Researcher: How does a small helical binder grip a surface where arginines and lysines sit beside flat patches of small residues and exposed backbone? Our target is a DUF4357 domain-containing protein from Cryobacterium, possibly just one domain of it, and the binder has 71 residues.

Target: MRPQPILQSPPRVDQSPQPIEASPVFTISLAKAAITAQAREIDGEFTVLQGSGARPMWVGKRHGYGGLHAKLLGDGSIVVDSSGTAMFTRDVAFASPSAAGAVITGRACNGRTAWLSTEAGETFGHWQSRGLGDGQLAGV

Starting binder: QPPGKRTPKEQDAREAFEELVADKVDAYMKKRGIEDDEFFFYLFNRITEEGHKRPELKGKEKEKFVDEFLQ

Folding the sequences together gives this model.
Amino acid sequence: MRPQPILQSPPRVDQSPQPIEASPVFTISLAKAAITAQAREIDGEFTVLQGSGARPMWVGKRHGYGGLHAKLLGDGSIVVDSSGTAMFTRDVAFASPSAAGAVITGRACNGRTAWLSTEAGETFGHWQSRGLGDGQLAGV
Amino acid sequence: QPPGKRTPKEQDAREAFEELVADKVDAYMKKRGIEDDEFFFYLFNRITEEGHKRPELKGKEKEKFVDEFLQ
């Protein structure tokens, strides 16, 4: 007698195997500004998650990403409320963790070192290098 | 909080250092008439990556580190 067609037990739960090359969640926390932001790398794009905070205005030198910050405010991806709190209204993919970090912090930002994985506290740069199998920072 | 997470003081120090680097790289470029944003990011990322490896450097030592990198 064979177990018939009955439901087999579902595959193992330990098969949490969604085949994500999953980036862990990475966090920037700016405690003095009361800003916390979360991101994941999804399909090679560094994606800041909806609900993340950001500085409500650019405060650093205007190199590079000040225009991107302004664009995201202008198109509603980031909205500043009446109390001055800025927040992402949707997930936004960035070309790099530095572009994302610059928008969050309102200044030039080395995103390889600024984003720490939420659970392990590992920098994005170290995590990314480790995914290539050698882990060492010789080429950074 | 996970081990190895930065304290608020450490985060503030990192931001202050990156602002210092951005200011000095921008000034370096202006003196030389360089406006290439990729050049800015190349220097900024290199200097900040190396400087963050040296948490023992403080205050004027960090300024000297940046100035020497730009010489």

Modeller: It has to balance charge pairing, hydrogen bonding and close packing. The structures and binding effects discussed here are all inferred by computation, not observed. Initially, the binder's first helix runs past target L30, R107 and K61, while its second lays phenylalanines against target H63 to Y65 and A108 to N110.

Researcher: Start with P3K/F41N/H52S. Binder F41 rests against target G64 and Y65, while P3 grazes target G121 and H52 grazes T113.

Modeller: Predicted binding is greatly reduced, and no reliable pose emerges. A small polar asparagine probably cannot cover that glycine and tyrosine as a phenyl ring does, though the other swaps may contribute.

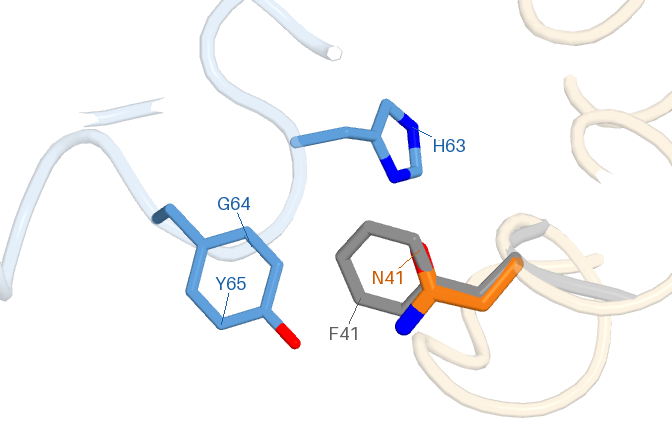
F41N overlaid on the earlier pose near target H63, G64 and Y65, with the old side chain gray, the new one orange and target residues blue. These views use one predicted model apiece and draw its polar contacts as dashes; the description keeps to bonds found in a majority of the models.

Researcher: What about E15D/F40L? Binder E15 forms a salt bridge with target R107, and F40 lies against target H63 and A108.

Modeller: This variant ranks far worse than the starting design, with no dependable placement. Aspartate keeps the charge but shortens the reach, and leucine stays hydrophobic but lacks the flat ring. Either could matter.

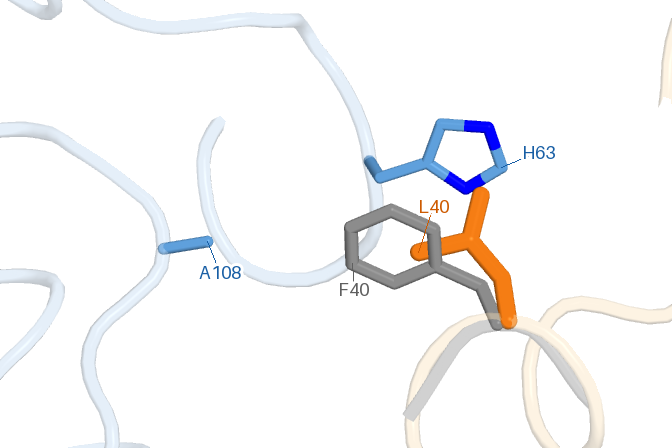
F40L overlaid on the earlier pose, beside target H63 and A108.

Researcher: And E15Q alone, at the binder position paired with target R107?

Modeller: It is predicted to impair binding severely, leaving the pose uncertain. Glutamine is about the size of glutamate but neutral, so the negative charge looks important. Taken with the aspartate variant, this suggests that length may count too.

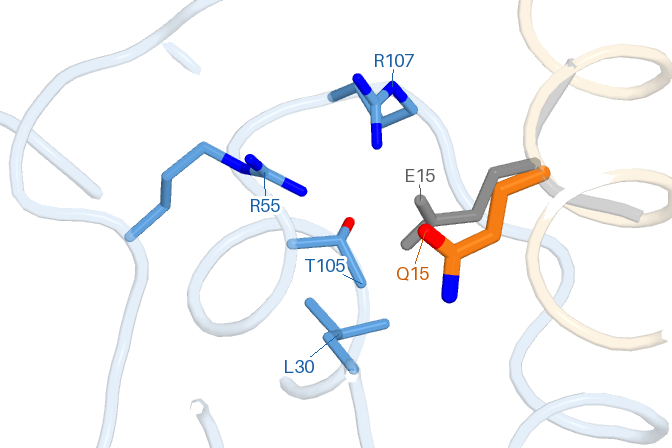
E15Q overlaid on the earlier pose, with target L30, R55, T105 and R107.

Researcher: Next is E18F/M29H. Binder E18 hydrogen-bonds to the backbone of target N110, and M29 just brushes target H63.

Modeller: Predicted affinity is much lower. The binder shifts, neither new residue keeps a stable contact, and binder E19 stops packing against target R107. Phenylalanine's side chain cannot make the backbone hydrogen bond, a plausible cause that I cannot separate from M29H.

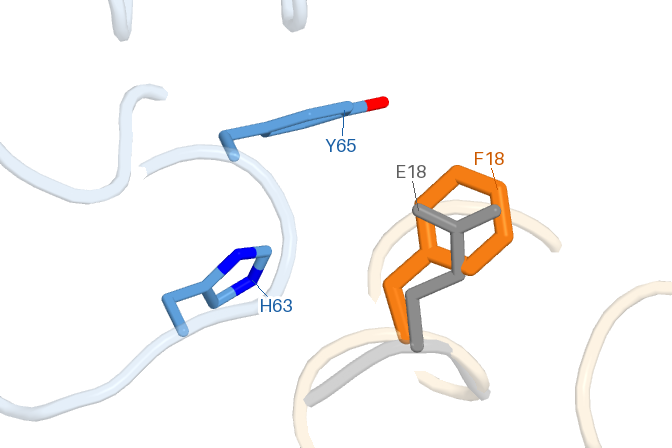
E18F with the old binder overlaid on the new pose, showing target H63 and Y65.

Researcher: How does R6P/E19W fare? Binder R6 hydrogen-bonds to the backbone of target T113 and A114 and leans on L116. Binder E19 packs and pairs charges with target R107.

Modeller: It ranks far worse, and the binder finds no convincing position. Proline has no hydrogen-bond donor to replace arginine's, and tryptophan's bulk may crowd target R107.

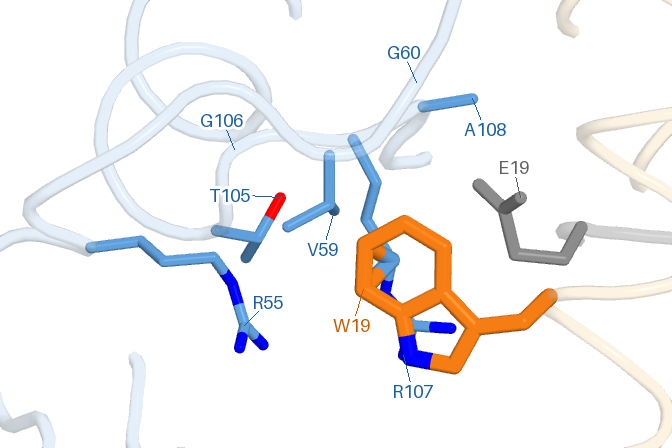
E19W with target R55, V59, G60 and T105 to A108.

Researcher: Consider Q11D/E18Q/D37S. Binder Q11 packs against target L30, E18 bonds to the target N110 backbone, and D37 lightly touches target H63 and G64.

Modeller: Predicted binding is improved, and this becomes the running best. Binder Q18 keeps the backbone bond and adds packing on target C109, S37 hydrogen-bonds to target H63, and D11 skims target S29. Binder E15 now packs on target L30 and H52 bonds to T113, although binder K30 comes near the similarly charged target R62. Neutral polar groups may fit these spots better, but the swaps share the credit.

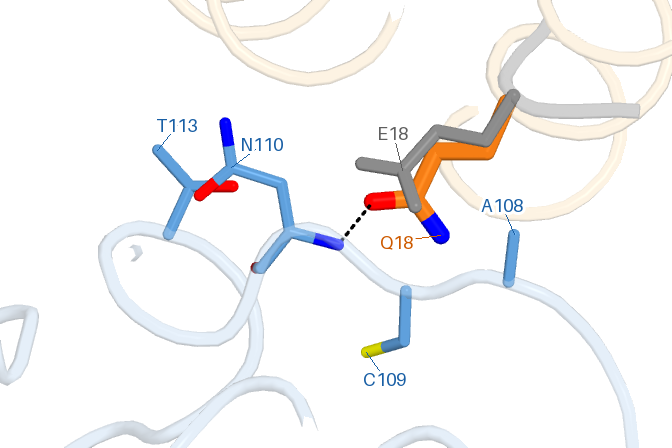
E18Q beside target A108, C109, N110 and T113.

Researcher: From that design, take D11A/D26S/E49Q. Binder D11 skims target S29, D26 pairs with target R62, and E49 bonds to target N110 while packing and pairing with R112.

Modeller: Predicted affinity falls steeply, and no trustworthy pose remains. The binder loses acidic partners for target R62 and R112 together, which is the likeliest explanation, though their separate importance is unknown.

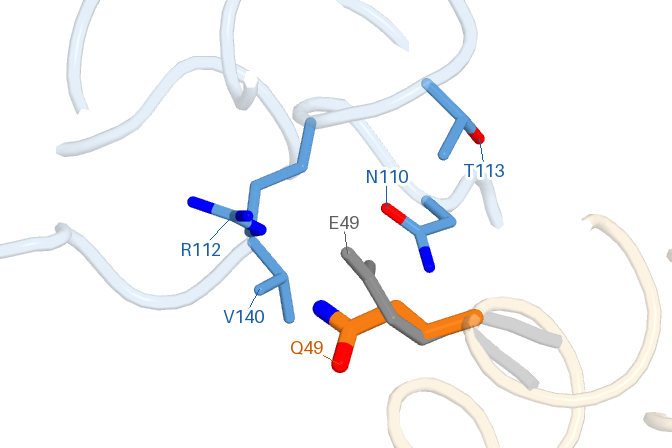
E49Q overlaid on the earlier pose, with target N110, R112, T113 and V140.

Researcher: What does R14Q do? Binder R14 packs on target T113 and hydrogen-bonds to it, backbone included.

Modeller: It ranks better and is carried into the running best. Yet Q14 only grazes target T113 and A114, and the binder loses P8's packing on target A31 and H52's bond to T113. The contacts do not explain the gain. Removing a positive charge near an arginine-rich surface might help.

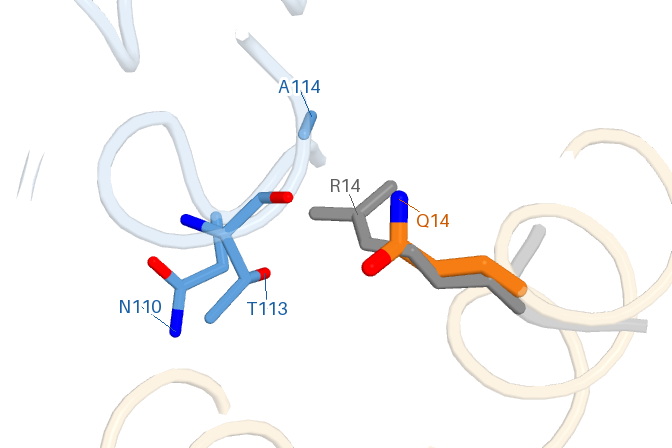
R14Q beside target N110, T113 and A114.

Researcher: Now R6N/D12E/D23E. Binder R6 holds the target T113 and A114 backbone and touches L116. Binder D12 packs on target A31 and K32 and bonds to their backbone, and D23 packs and pairs with target K61.

Modeller: Predicted binding is sharply reduced. N6 scarcely reaches target T113, E12 merely brushes target K32, and E23 packs on target K61 without the salt bridge. Binder E15 and Q18 also lose packing on target R107 and C109, respectively. Side-chain length probably matters here, since even the swaps that preserve charge lose polar contacts.

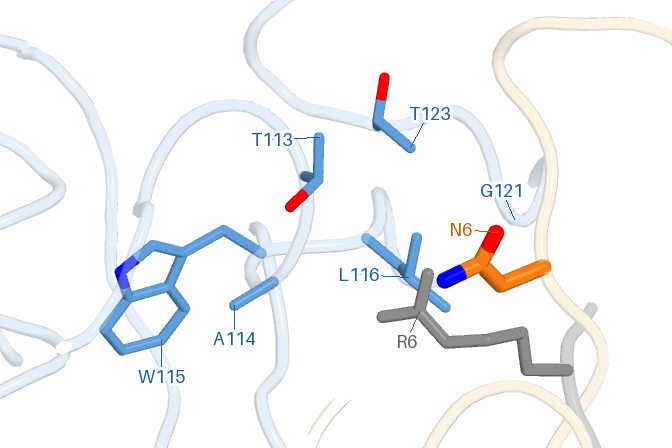
R6N with target T113 to L116, G121 and T123.

Researcher: What happens with P3N/N45D? Binder P3 lightly touches target A120, G121 and H126, and N45 grazes target N110.

Modeller: The variant ranks far below the running best. The pose moves, with D45 bonding to target S98 and N3 making no lasting contact. Binder F40 gains target Y65, and F41 gains S98 and A99, but binder R6 loses its hold on target T113, A114 and L116. The new packing apparently cannot compensate.

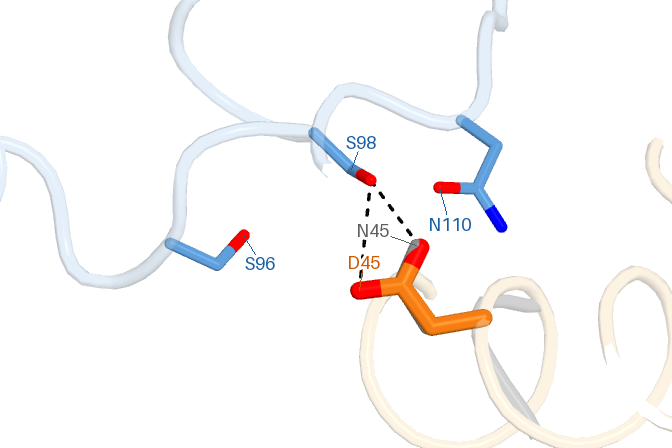
N45D with the old binder overlaid on the new pose, showing target S96, S98 and N110.

Researcher: And E35L/F44Y? Binder E35, in a loop, skims target H63, while F44 covers target A108, C109 and N110.

Modeller: The pair is predicted to impair binding heavily. Y44 keeps the packing and adds a bond to the target A108 backbone, while L35 only brushes target R62 and H63. Binder D26 gains packing on target H63, but Q18 loses it on C109. These modest changes leave the drop largely unexplained. Burying a hydroxyl or removing an acid near target R62 could be costly.

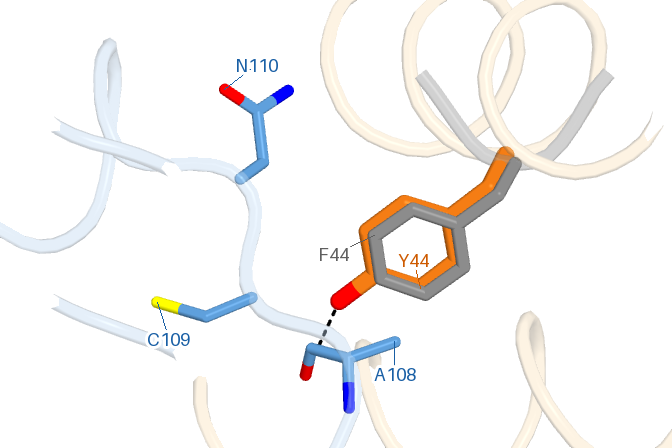
F44Y against target A108, C109 and N110.

Researcher: What about N45D by itself, where the binder's asparagine grazes target N110?

Modeller: Predicted affinity is far lower, so this swap suffices without P3N. D45 bonds to target S98, makes a backbone hydrogen bond with N110 and packs on R112. Again the binder shifts: F41 gains target S98 and A99, E19 bonds to the target K61 backbone, and R6 loses its contacts. The new acid seems to favor a poorer overall alignment.

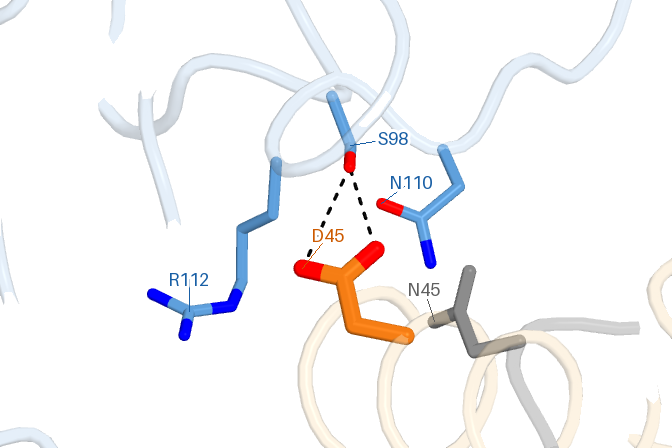
N45D with target S98, N110 and R112.

Researcher: Suppose Q18E restores the original residue. Binder Q18 packs on target C109 and bonds to the N110 backbone.

Modeller: It ranks worse, though less drastically. E18 keeps the backbone bond, packs on target N110 and forms a salt bridge with R107. Binder K5 gains target G121, while D12 loses its bond to the target K32 backbone. A neutral amide appears preferable here, perhaps because a partly buried charge costs more than the salt bridge returns.

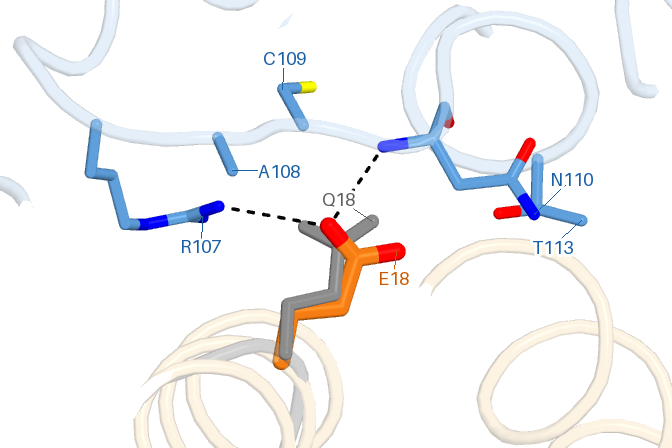
Q18E with target R107 to N110 and T113.

Researcher: Take P3N/E19K. Binder P3 skims target A120, G121 and H126, and E19 packs and forms a salt bridge with target R107.

Modeller: This is predicted to improve binding, and both swaps enter the running best. K19 still packs on target R107, without the salt bridge, and N3 grazes target G121 and T123. Binder Q14 now bonds to the target T113 backbone, and Q18 gains packing on N110 and a bond to T113, while E15 loses some R107 packing. The gain may come from the better-seated glutamines, but neither swap is isolated.

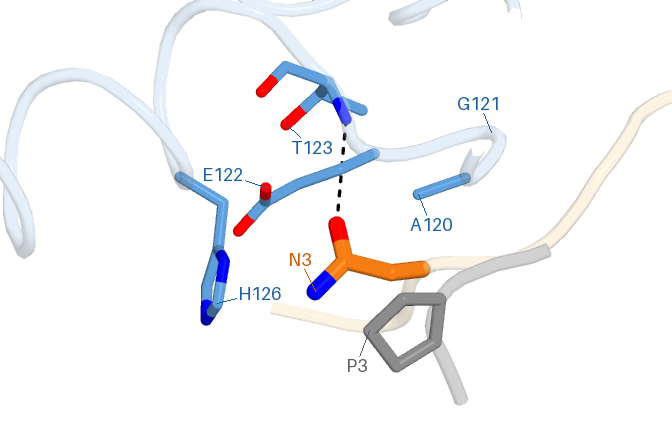
P3N near target A120 to T123 and H126.

Researcher: How about D11L/K19R/F44I? Binder D11 rests on target S29, K19 on target R107, and F44 on target A108 to N110.

Modeller: Predicted binding is greatly reduced, with no well-defined pose. Branched isoleucine may cover that stretch poorly, but removing an acid and placing an arginine beside target R107 could also hurt.

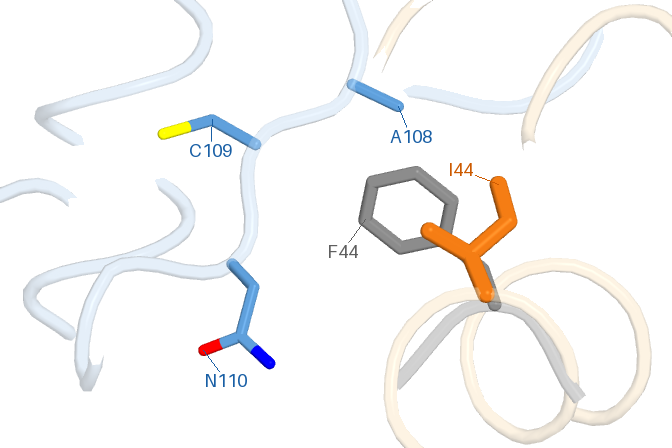
F44I overlaid on the earlier pose, with target A108, C109 and N110.

Researcher: And E35R/F44I? Binder E35 brushes target R62 and H63, and F44 covers the same A108 to N110 stretch.

Modeller: It ranks far worse. The pose shifts, I44 makes no stable contact, and R35 only grazes target R62. Binder Q18 loses its packing on target N110 and its bond to T113, and M29 slips off target H63. Losing the ring is a likely cause, although repulsion from target R62 may contribute.

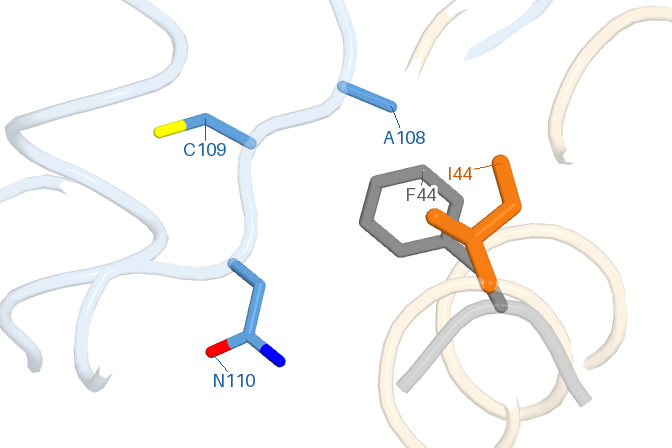
F44I beside target A108, C109 and N110.

Researcher: Which design comes out best overall?

Modeller: The one carrying P3N/Q11D/R14Q/E18Q/E19K/D37S. It ranks far better than the start, and its interface is predicted with confidence.

Final binder: QPNGKRTPKEDDAQEAFQKLVADKVDAYMKKRGIEDSEFFFYLFNRITEEGHKRPELKGKEKEKFVDEFLQ

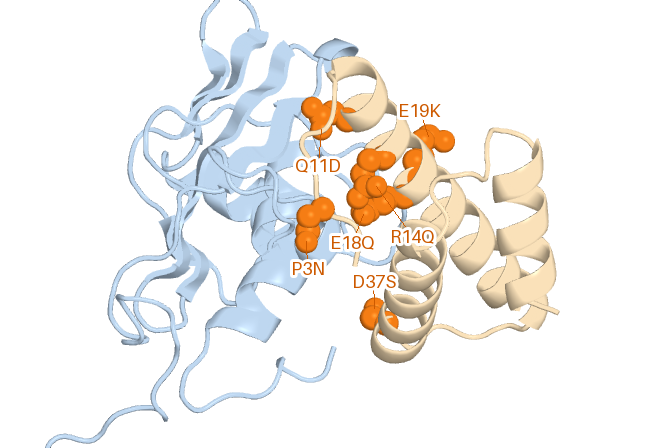
The final complex, with the target pale blue, the binder pale orange and side chains that differ from the start as orange spheres.

Researcher: What does this target want from a binder?

Modeller: The predictions favor phenylalanines at binder positions 40, 41 and 44, covering target H63 to Y65 and A108 to N110, although none was swapped alone. They favor glutamate at 15, paired with target R55 and R107, and neutral glutamines at 14 and 18, bonding around target T113 and N110. Those preferences have support from single swaps.

With less direct evidence, they favor binder R6 and D12 against target backbone, D23, D26 and E49 opposite target K61, R62 and R112, and S37 beside target H63. They disfavor neutralizing binder position 15, placing acids at 18 or 45, and, more tentatively, changing the phenylalanines or the reach of the charged side chains. An added salt bridge or hydrogen bond is a poor guide unless the rest of the interface stays seated.